# Side-chain substitutions at a nanobody interface with a bacterial metal-binding protein

The site posed a problem of mixed chemistry: across a helix and the neighbouring strands, leucines lay among glutamates and arginines, so a binder had to cover nonpolar surface while accommodating charges of both signs. The target was a metal-binding protein from Pseudomonadota, and the binder was a 122-residue nanobody. All structures and binding outcomes described here were computed rather than measured.

Target sequence: MTSQLLICETCGYDAANPEQPRRGALFAEQVERLALERGVSLRLGRTRCLMACQRHCSVLLRAPGKIAYVLGDFQPDQAAAQALLDYAEHYRISNSGQVPFRDWPQGIKGKFIARIPVLDD

Starting binder sequence: EVQVVESGGGLVQPGGSLRLSCAASGFTSSDSVQDIGWYRQAPGNQHERVAIIFSSGSTLYPDSVKGRFTISRDNAKNTGYLQMNSLKSEDTAVYYCATLGEDYRGFKELYWGQGTQVTVSS

Here is the predicted structure of the unmutated complex.
């Protein structure tokens, strides 16, 4: 099973303007478009609340047999999407899911919310 | 399960034309309009994007193929096409189609075909 990047689409809800796209949904669109433009092999999903709304936009990066991560504080823009996809590629090739700090894009630093232990089969 | 199959590759002389097809099946969302990309990889190189058509109908091409390649699609058949005209030897590569498709659980993936060889040679 390939690495999954799940983007919280419910984050950034504005009750005063419920018709506006949520910031999480806007971020998901940016990531999806950029993945196509770059030809990135990654399973992209949208998810509901990750309980990280104070640090939106937030995402979950996981794969079978790997440590999973929740990241947040992304702006819904192309630079954030680029950093996230660059990191996700390093994550994809990592056996454990841990990426050496020297390979972290600048836009990832300081954005880790949670580390989730490997789920056994 | 989502499947992507390319066809239409072959051997052609410089200046010739080929039309590649990209058939996608197994999508469960009837309302999704697929984004389709064509990529190529020559030996020793990383893959290069050669054409994208977005669900909106917008297209993107790199300068190396602009004016010579045209991407199109038939949404009713979930099929994309790459018309390649005025082919040059540097267009020789394996051409891959990928679609950004949504499965029944709402996950989107780039689903890749197996590749089709295009060889431009005298």
């Amino acid at each position: 099973m390939t690495s999954q990047l799940l983007i919280c689409e419910t984050c950034g809800y504005d009750a005063a303007n419920p018709e506006q796209p949520r910031r999480g949904a806007l971020f998901a669109e940016q990531v999806e478009r950029l993945a196509l433009e770059r030809g990135v092999s990654l399973r992209l999903g949208r998810t509901r609340c990750l309980m990280a709304c104070q640090r939106h936009c937030s995402v979950l990066l996981r794969a079978p047999g790997k440590i999973a991560y929740v990241l947040g504080d992304f702006q819904p823009d192309q630079a954030a999407a680029q950093a996230l996809l660059d990191y996700a590629e390093h994550y994809r090739i990592s056996n454990s899911g841990q990426v050496p700090f020297r390979d972290w894009p600048q836009g990832i630093k300081g954005k880790f919310i949670a580390r989730i232990p490997v789920l056994d089969d | 399960e989502v499947q992507v199959v390319e066809s239409g590759g072959g051997l052609v002389q410089p200046g010739g034309s080929l039309r590649l097809s990209c058939a996608a099946s197994g999508f469960t969302s009837s309302d999704s309009v697929q984004d389709i990309g064509w990529y190529r990889q020559a030996p020793g190189n990383q893959h290069e994007r050669v054409a994208i058509i977005f669900s909106s109908g917008s297209t993107l091409y790199p300068d190396s193929v602009k004016g010579r390649f045209t991407i199109s699609r038939d949404n009713a058949k979930n099929t994309g096409y790459l018309q390649m005209n005025s082919l040059k030897s540097e267009d020789t590569a394996v051409y891959y189609c990928a679609t950004l498709g949504e499965d029944y659980r709402g996950f989107k993936e780039l689903y890749w075909g197996q590749g089709t060889q295009v060889t431009v040679s005298s």

Residues were numbered sequentially along each chain, not by an antibody scheme. In the starting model, the binder's second recognition loop (CDR2) lay against target helix residues Arg33, Leu36 and Glu37, while CDR3 reached target Glu32 and the strands around Leu6 and Arg43. Every substitution was made in the binder, on the best design up to that point, called the template.

## Trial 1. Positions 105 and 108

For arginine 105 to leucine with lysine 108 to leucine, the predicted verdict was a large loss against the starting template. Binder Lys108 had formed a salt bridge with target Glu32 and a backbone hydrogen bond with target Leu44. The leucines removed positive charges near target Arg43 and Arg46, but losing the salt bridge may have outweighed that relief. No reliable complex was obtained to check this.

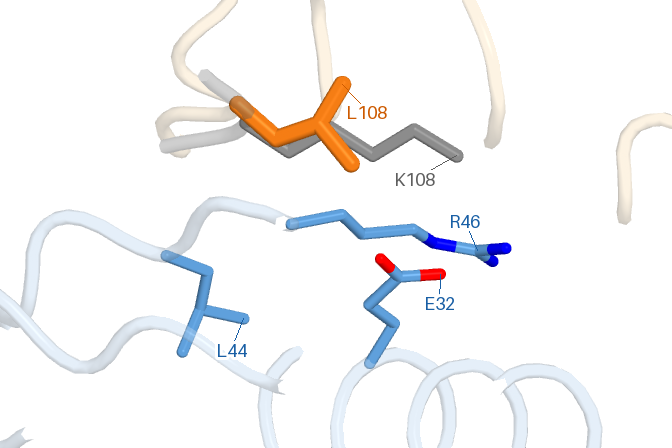
Lysine 108 to leucine near target Glu32, Leu44 and Arg46, with the old side chain gray, the new one orange and target residues blue. These views use one predicted model apiece and draw its polar contacts as dashes; some don't hold up in repeat predictions, and the text doesn't count them.

## Trial 2. Positions 52 and 60

Given isoleucine 52 to arginine and leucine 60 to arginine, the model expected weaker binding than the template's. Both original residues had rested against target Glu37, and Ile52 also against target Leu36. Arginine can pair with glutamate, but two long, charged side chains perhaps fitted poorly here. The variant's placement was uncertain.

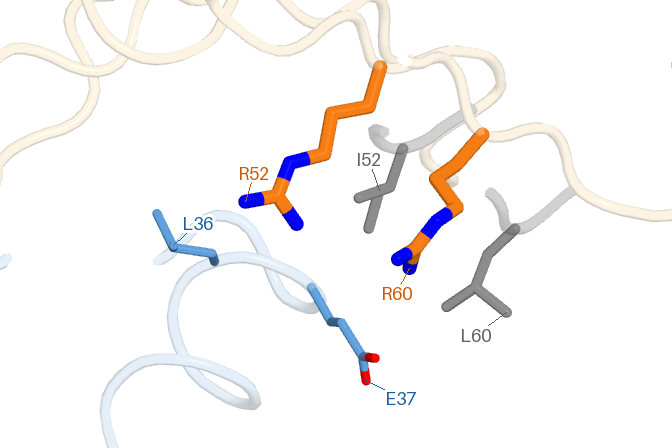
Isoleucine 52 and leucine 60 to arginine, beside target Leu36 and Glu37.

## Trial 3. Position 56

Once serine 56 was changed to aspartate, binding was expected to increase relative to the template. The serine had made no lasting contact, whereas the aspartate formed a salt bridge with target Arg33. As this was the only substitution, the new charge pair was the likely cause. Asp56 entered the template.

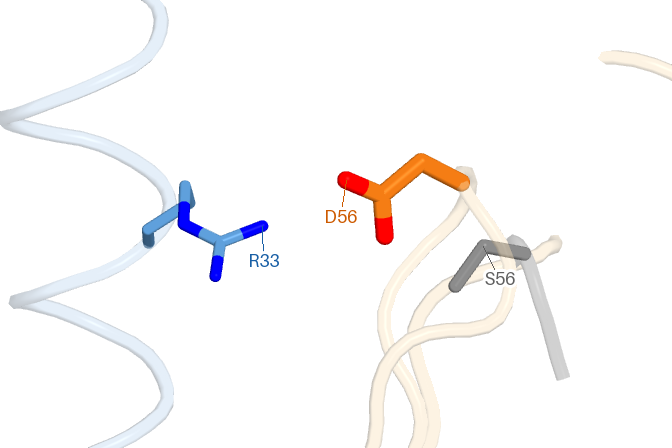
Serine 56 to aspartate, beside target Arg33.

## Trial 4. Positions 35, 54 and 107

Aspartate 35 to glycine, phenylalanine 54 to histidine and phenylalanine 107 to tryptophan together greatly weakened predicted affinity, and the template stood. Binder Asp35 and Phe54 had contacted the target helix around Leu36, and binder Phe107 had covered the strands. Both halves of the interface were thus altered at once, but without a dependable complex the cause remained unresolved.

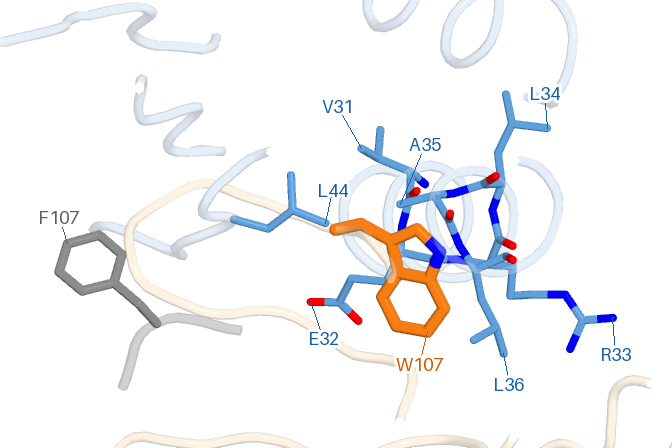
Phenylalanine 107 to tryptophan, with the variant laid onto the template's pose and target Val31 to Leu36 and Leu44 drawn.

## Trial 5. Positions 102 and 107

With glutamate 102 to lysine and phenylalanine 107 to tryptophan, the modelled variant seemed to bind about as strongly as the template, which was retained. Position 102 made no stable contact with either charge. Tryptophan covered the same target residues as phenylalanine (Gln4, Leu6, Arg43, Leu44 and Gly45), suggesting that this patch accepted either aromatic side chain.

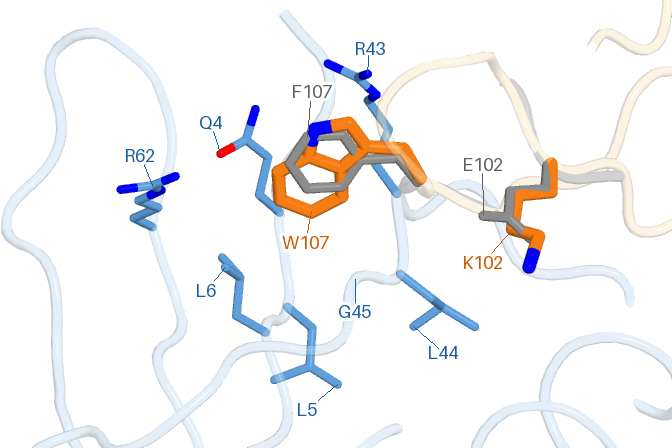
Phenylalanine 107 to tryptophan and glutamate 102 to lysine, with target Gln4, Leu6 and Arg43 to Gly45.

## Trial 6. Positions 54, 100 and 104

In the variant combining phenylalanine 54 to histidine, leucine 100 to methionine and tyrosine 104 to serine, predicted recognition improved over the template. Binder His54 lost contact with target Leu36 but stayed against Arg33 and Glu37, adding a hydrogen bond to the latter. A polar ring plausibly suited these charged neighbours. Binder Met100 met target Leu36, a nonpolar partner, where the leucine had met Glu32, and position 104 remained unengaged. All three substitutions were carried forward, their contributions unseparated.

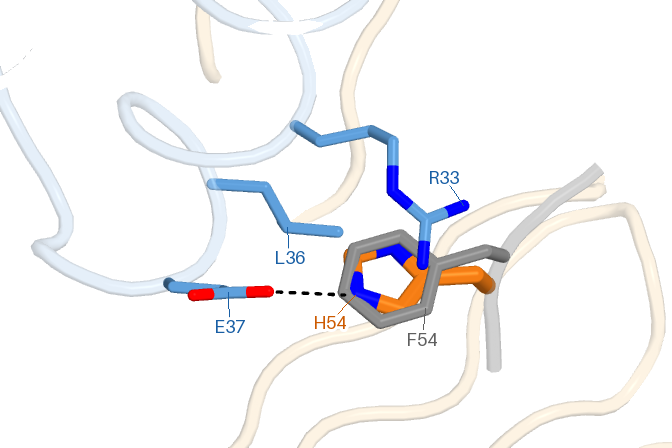
Phenylalanine 54 to histidine, with target Arg33, Leu36 and Glu37.

## Trial 7. Positions 33 and 35

For valine 33 to isoleucine with aspartate 35 to glycine, the computed verdict was a gain, and both joined the template. Position 33 had no persistent target contact before or after. Binder Gly35 only grazed target Leu36, against which the aspartate had packed, and binder Met100 gained contact with target Ala35. Removing a carboxylate beside a leucine may have eased burial of the helix, although an indirect effect of Ile33 could not be excluded.

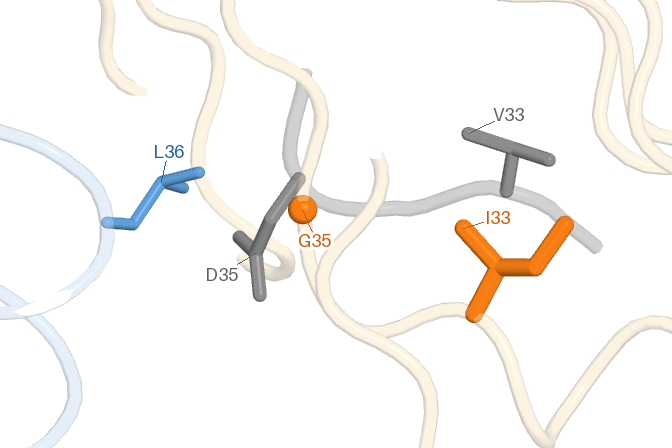
Aspartate 35 to glycine and valine 33 to isoleucine, with target Leu36.

## Trial 8. Positions 36, 52 and 108

Given isoleucine 36 to tryptophan, isoleucine 52 to asparagine and lysine 108 to tyrosine, the model expected binding far below the template's. Binder Tyr108 kept the backbone hydrogen bond to target Leu44 but lost the packing and salt bridge with Glu32. Binder Asn52 no longer covered target Leu36, and binder position 36 stayed marginal to the interface. Either loss could have mattered, as could the tryptophan's bulk within the nanobody.

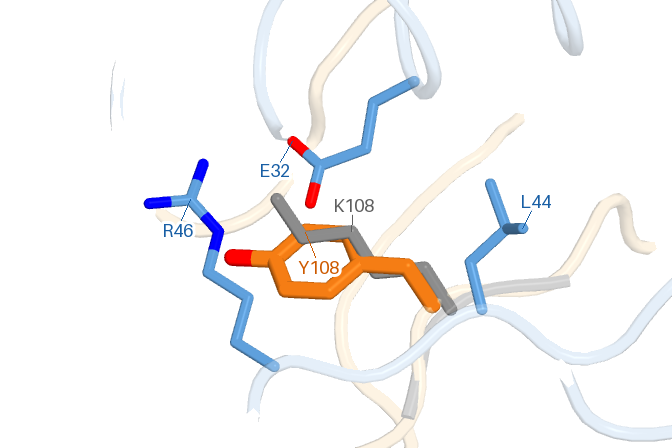
Lysine 108 to tyrosine, with target Glu32, Leu44 and Arg46.

## Trial 9. Positions 101 and 107

Once glycine 101 to isoleucine and phenylalanine 107 to tryptophan were introduced, binding was expected to increase, and both passed into the template. The larger ring added target Leu44 to its contacts with Gln4, Leu6, Arg43 and Gly45. Binder Ile101 found no steady partner but may have stiffened CDR3, so neither substitution could be credited alone. The template now held all three substitutions from trial 4, suggesting that their effect depended on the surrounding sequence.

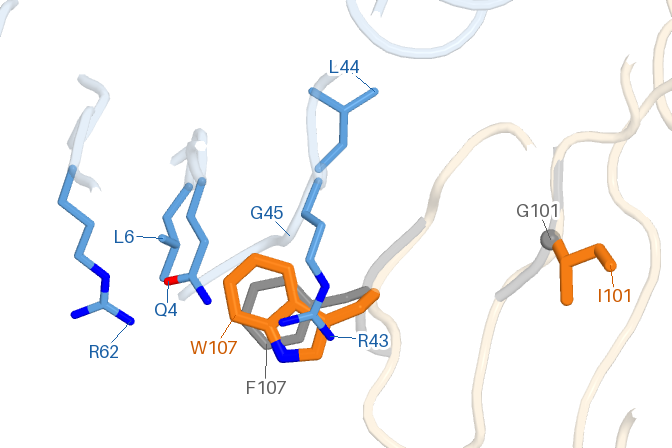
Phenylalanine 107 to tryptophan and glycine 101 to isoleucine, with target Gln4, Leu6 and Arg43 to Gly45.

## Trial 10. Positions 103 and 107

Aspartate 103 to glutamine with tryptophan 107 to alanine weakened predicted affinity relative to the template. At position 103, a salt bridge to target Arg43 became a hydrogen bond. Binder Ala107 lost target Gln4 and Leu6 and only brushed Arg43 to Gly45. The weaker pairing and the uncovered strands were both plausible causes.

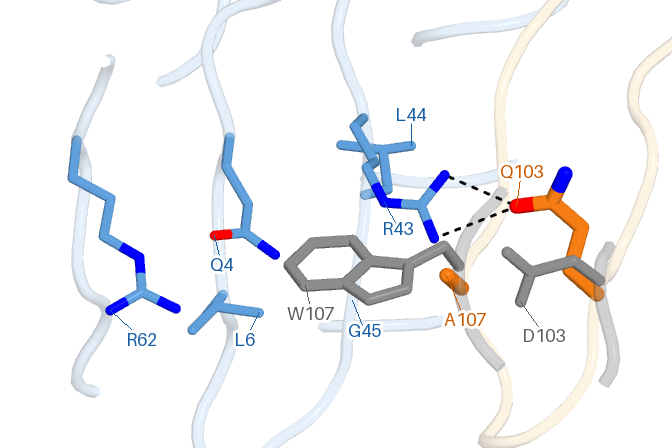
Tryptophan 107 to alanine and aspartate 103 to glutamine, with target Gln4, Leu6 and Arg43 to Gly45.

## Trial 11. Positions 37 and 107

With glycine 37 to leucine and tryptophan 107 to serine, the modelled variant seemed to bind less strongly than the template. Serine replaced broad aromatic packing with a hydrogen bond to target Arg43, while the leucine scarcely reached target Leu36 and Gly39. Elsewhere, binder Tyr39 lost its hold on those two residues, and binder Asp103 lost its salt bridge. New hydrogen bonds, from binder Arg49 to the target Glu37 backbone and from binder Glu109 to target Thr2, apparently did not compensate.

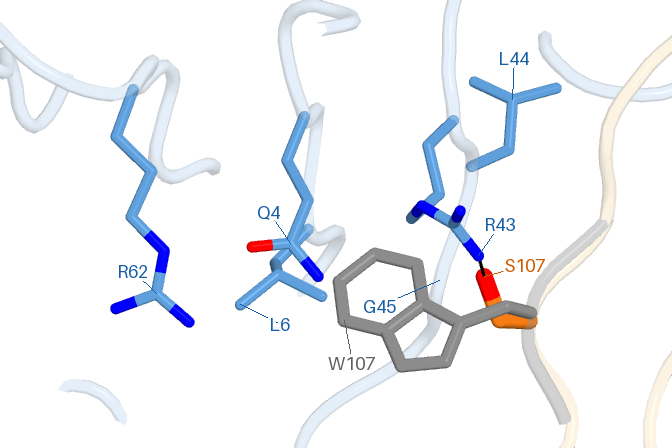
Tryptophan 107 to serine, with target Gln4, Leu6 and Arg43 to Gly45.

## Trial 12. Position 28

In the threonine 28 to alanine variant, predicted recognition was about equal to that of the template. Neither residue at this CDR1 position engaged the target consistently, which probably explained the result. Thr28 was retained.

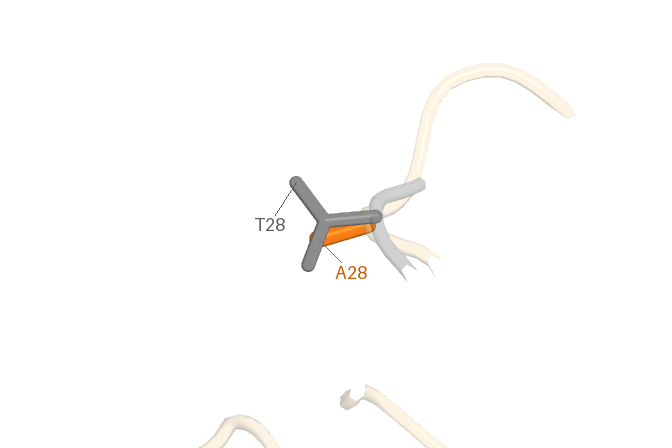
Threonine 28 to alanine, with no target residue close enough to draw.

## Trial 13. Positions 107 and 109

For tryptophan 107 to glutamate with glutamate 109 to aspartate, the predicted verdict was a loss against the template. Binder Glu107 formed a hydrogen bond with target Gln4 and a salt bridge with Arg43 but left Leu6, Leu44 and Gly45 uncovered. The shorter Asp109 lost its own bridge to target Arg43. Binder Leu110 and Trp112 gained contacts with target Val40 and Ser41, respectively. The variant appeared to have traded one salt bridge for another while giving up aromatic packing.

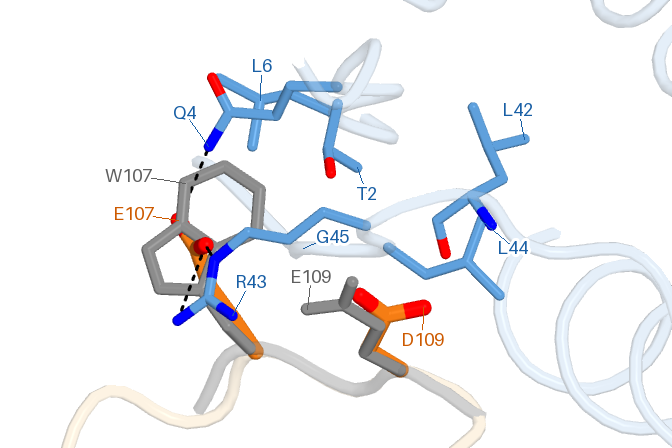
Tryptophan 107 to glutamate and glutamate 109 to aspartate, with target Thr2, Gln4, Leu6 and Leu42 to Gly45.

## Trial 14. Positions 35 and 108

Given glycine 35 to valine and lysine 108 to asparagine, the model expected sharply diminished binding relative to the template. The variant could not be placed reliably. A short, neutral asparagine could not reproduce the salt bridge to target Glu32, and valine may have crowded target Leu36.

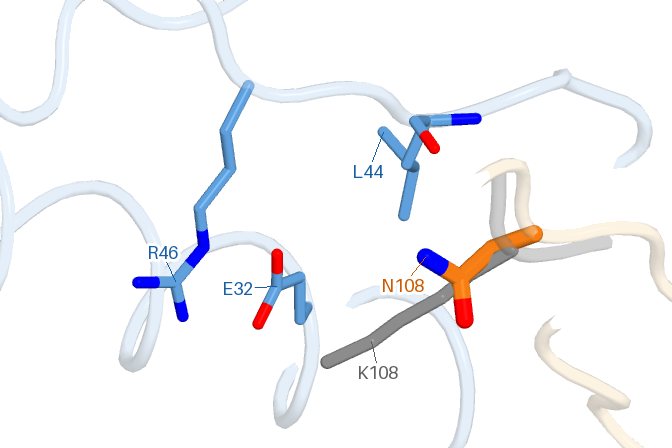
Lysine 108 to asparagine, with the variant laid onto the template's pose beside target Glu32, Leu44 and Arg46.

## Trial 15. Positions 35 and 52

Once glycine 35 to methionine and isoleucine 52 to valine were introduced, binding was expected to fall far below the template's. No trustworthy arrangement of the two chains emerged. Both positions had bordered target Leu36, so added bulk at one or reduced packing at the other may have spoiled the fit around it.

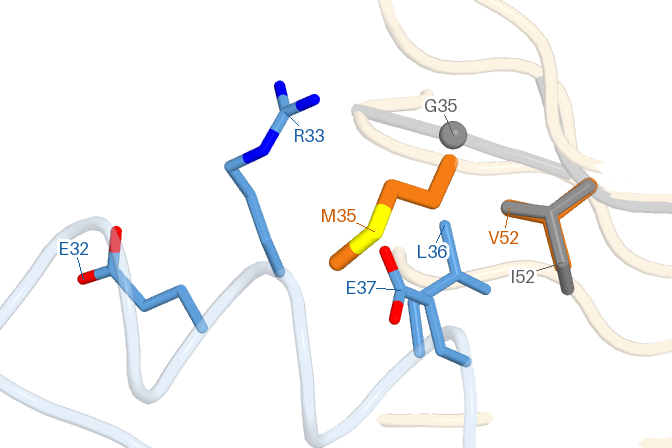
Isoleucine 52 to valine and glycine 35 to methionine, laid onto the template's pose beside target Glu32, Arg33, Leu36 and Glu37.

## Trial 16. Positions 54, 100 and 107

Histidine 54 to tyrosine, methionine 100 to leucine and tryptophan 107 to phenylalanine lowered predicted affinity relative to the template. Tyrosine kept the hydrogen bond to target Glu37 and added contact with Leu36, and binder Arg49 gained a salt bridge to target Glu37. However, binder Leu100 lost target Ala35, binder Phe107 lost target Leu44, and binder Arg105 approached the like-charged target Arg43. These costs may together have outweighed the additions.

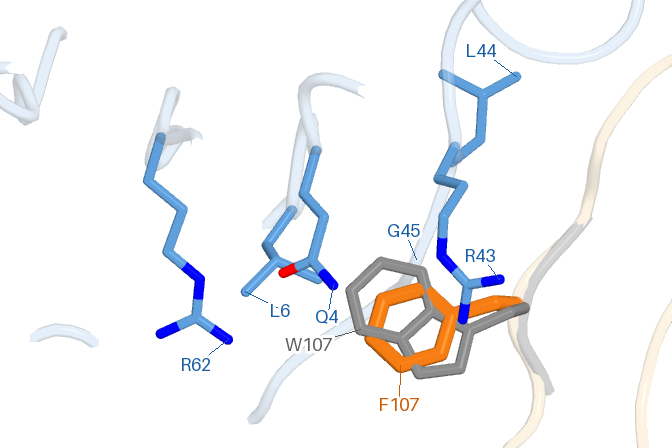
Tryptophan 107 to phenylalanine, with target Gln4, Leu6 and Arg43 to Gly45.

## Trial 17. Position 102

With glutamate 102 to lysine alone, the modelled variant seemed to bind about as strongly as the template, which kept Glu102. Neither side chain held a target contact. Read with trial 5, this suggested that phenylalanine 107 to tryptophan did little by itself, and that the gain in trial 9 involved Ile101 or the altered background.

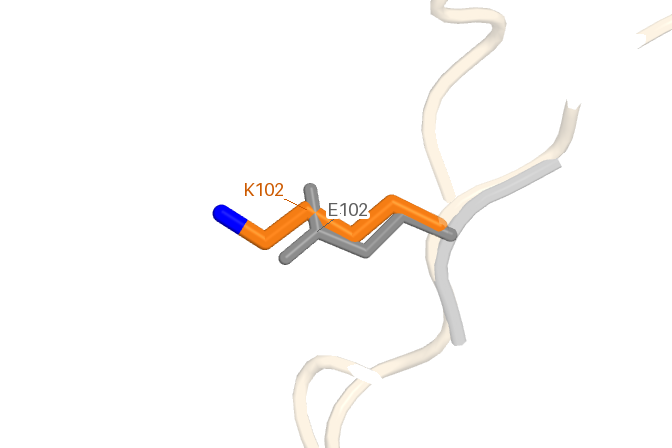
Glutamate 102 to lysine, with no target residue close enough to draw.

## The final design

The best design came from trial 9 and was predicted to bind far better than the starting nanobody. Its substituted residues were Ile33, Gly35, His54, Asp56, Met100, Ile101, Ser104 and Trp107, and its interface was modelled with confidence.

Final binder sequence: EVQVVESGGGLVQPGGSLRLSCAASGFTSSDSIQGIGWYRQAPGNQHERVAIIHSDGSTLYPDSVKGRFTISRDNAKNTGYLQMNSLKSEDTAVYYCATMIEDSRGWKELYWGQGTQVTVSS

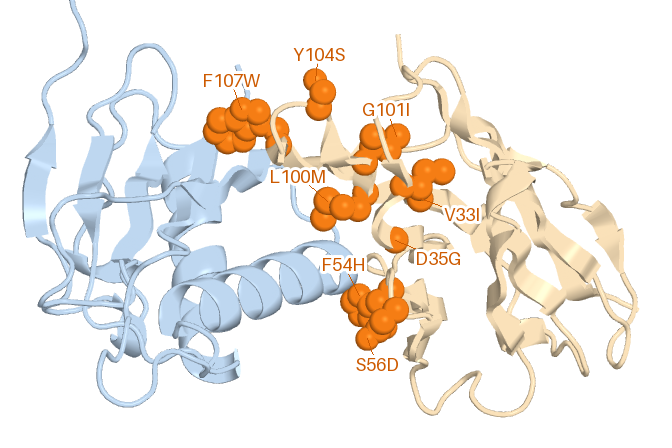
The whole final complex, with the target pale blue, the binder pale orange and side chains that differ from the start as orange spheres.

## What the predictions favored

On the target helix, the predictions favored nonpolar cover for Leu36 from binder Ile52, Met100 and Leu110, with glycine at binder position 35. Binder Tyr39 hydrogen-bonded to that leucine's backbone and, with Trp112, covered target Gly39. The helix's charges were best met by complementary partners: binder Lys108 for target Glu32, binder Asp56 for target Arg33, and the hydrogen-bonding ring of binder His54 for target Glu37. Only the benefit of Asp56 was isolated by a single substitution.

On the target strands, the predictions favored a large aromatic side chain at binder position 107, spanning target Gln4, Leu6 and Arg43 to Gly45, with binder Asp103 and Glu109 both pairing with target Arg43. Substitutions at binder positions 28 and 102 made little difference.

The predictions disfavored binders that replaced Lys108 or Ile52, put a small or acidic residue at 107, placed valine or methionine at 35, or neutralized or shortened the acids facing target Arg43. Each of these cautions was inferred from variants carrying more than one substitution.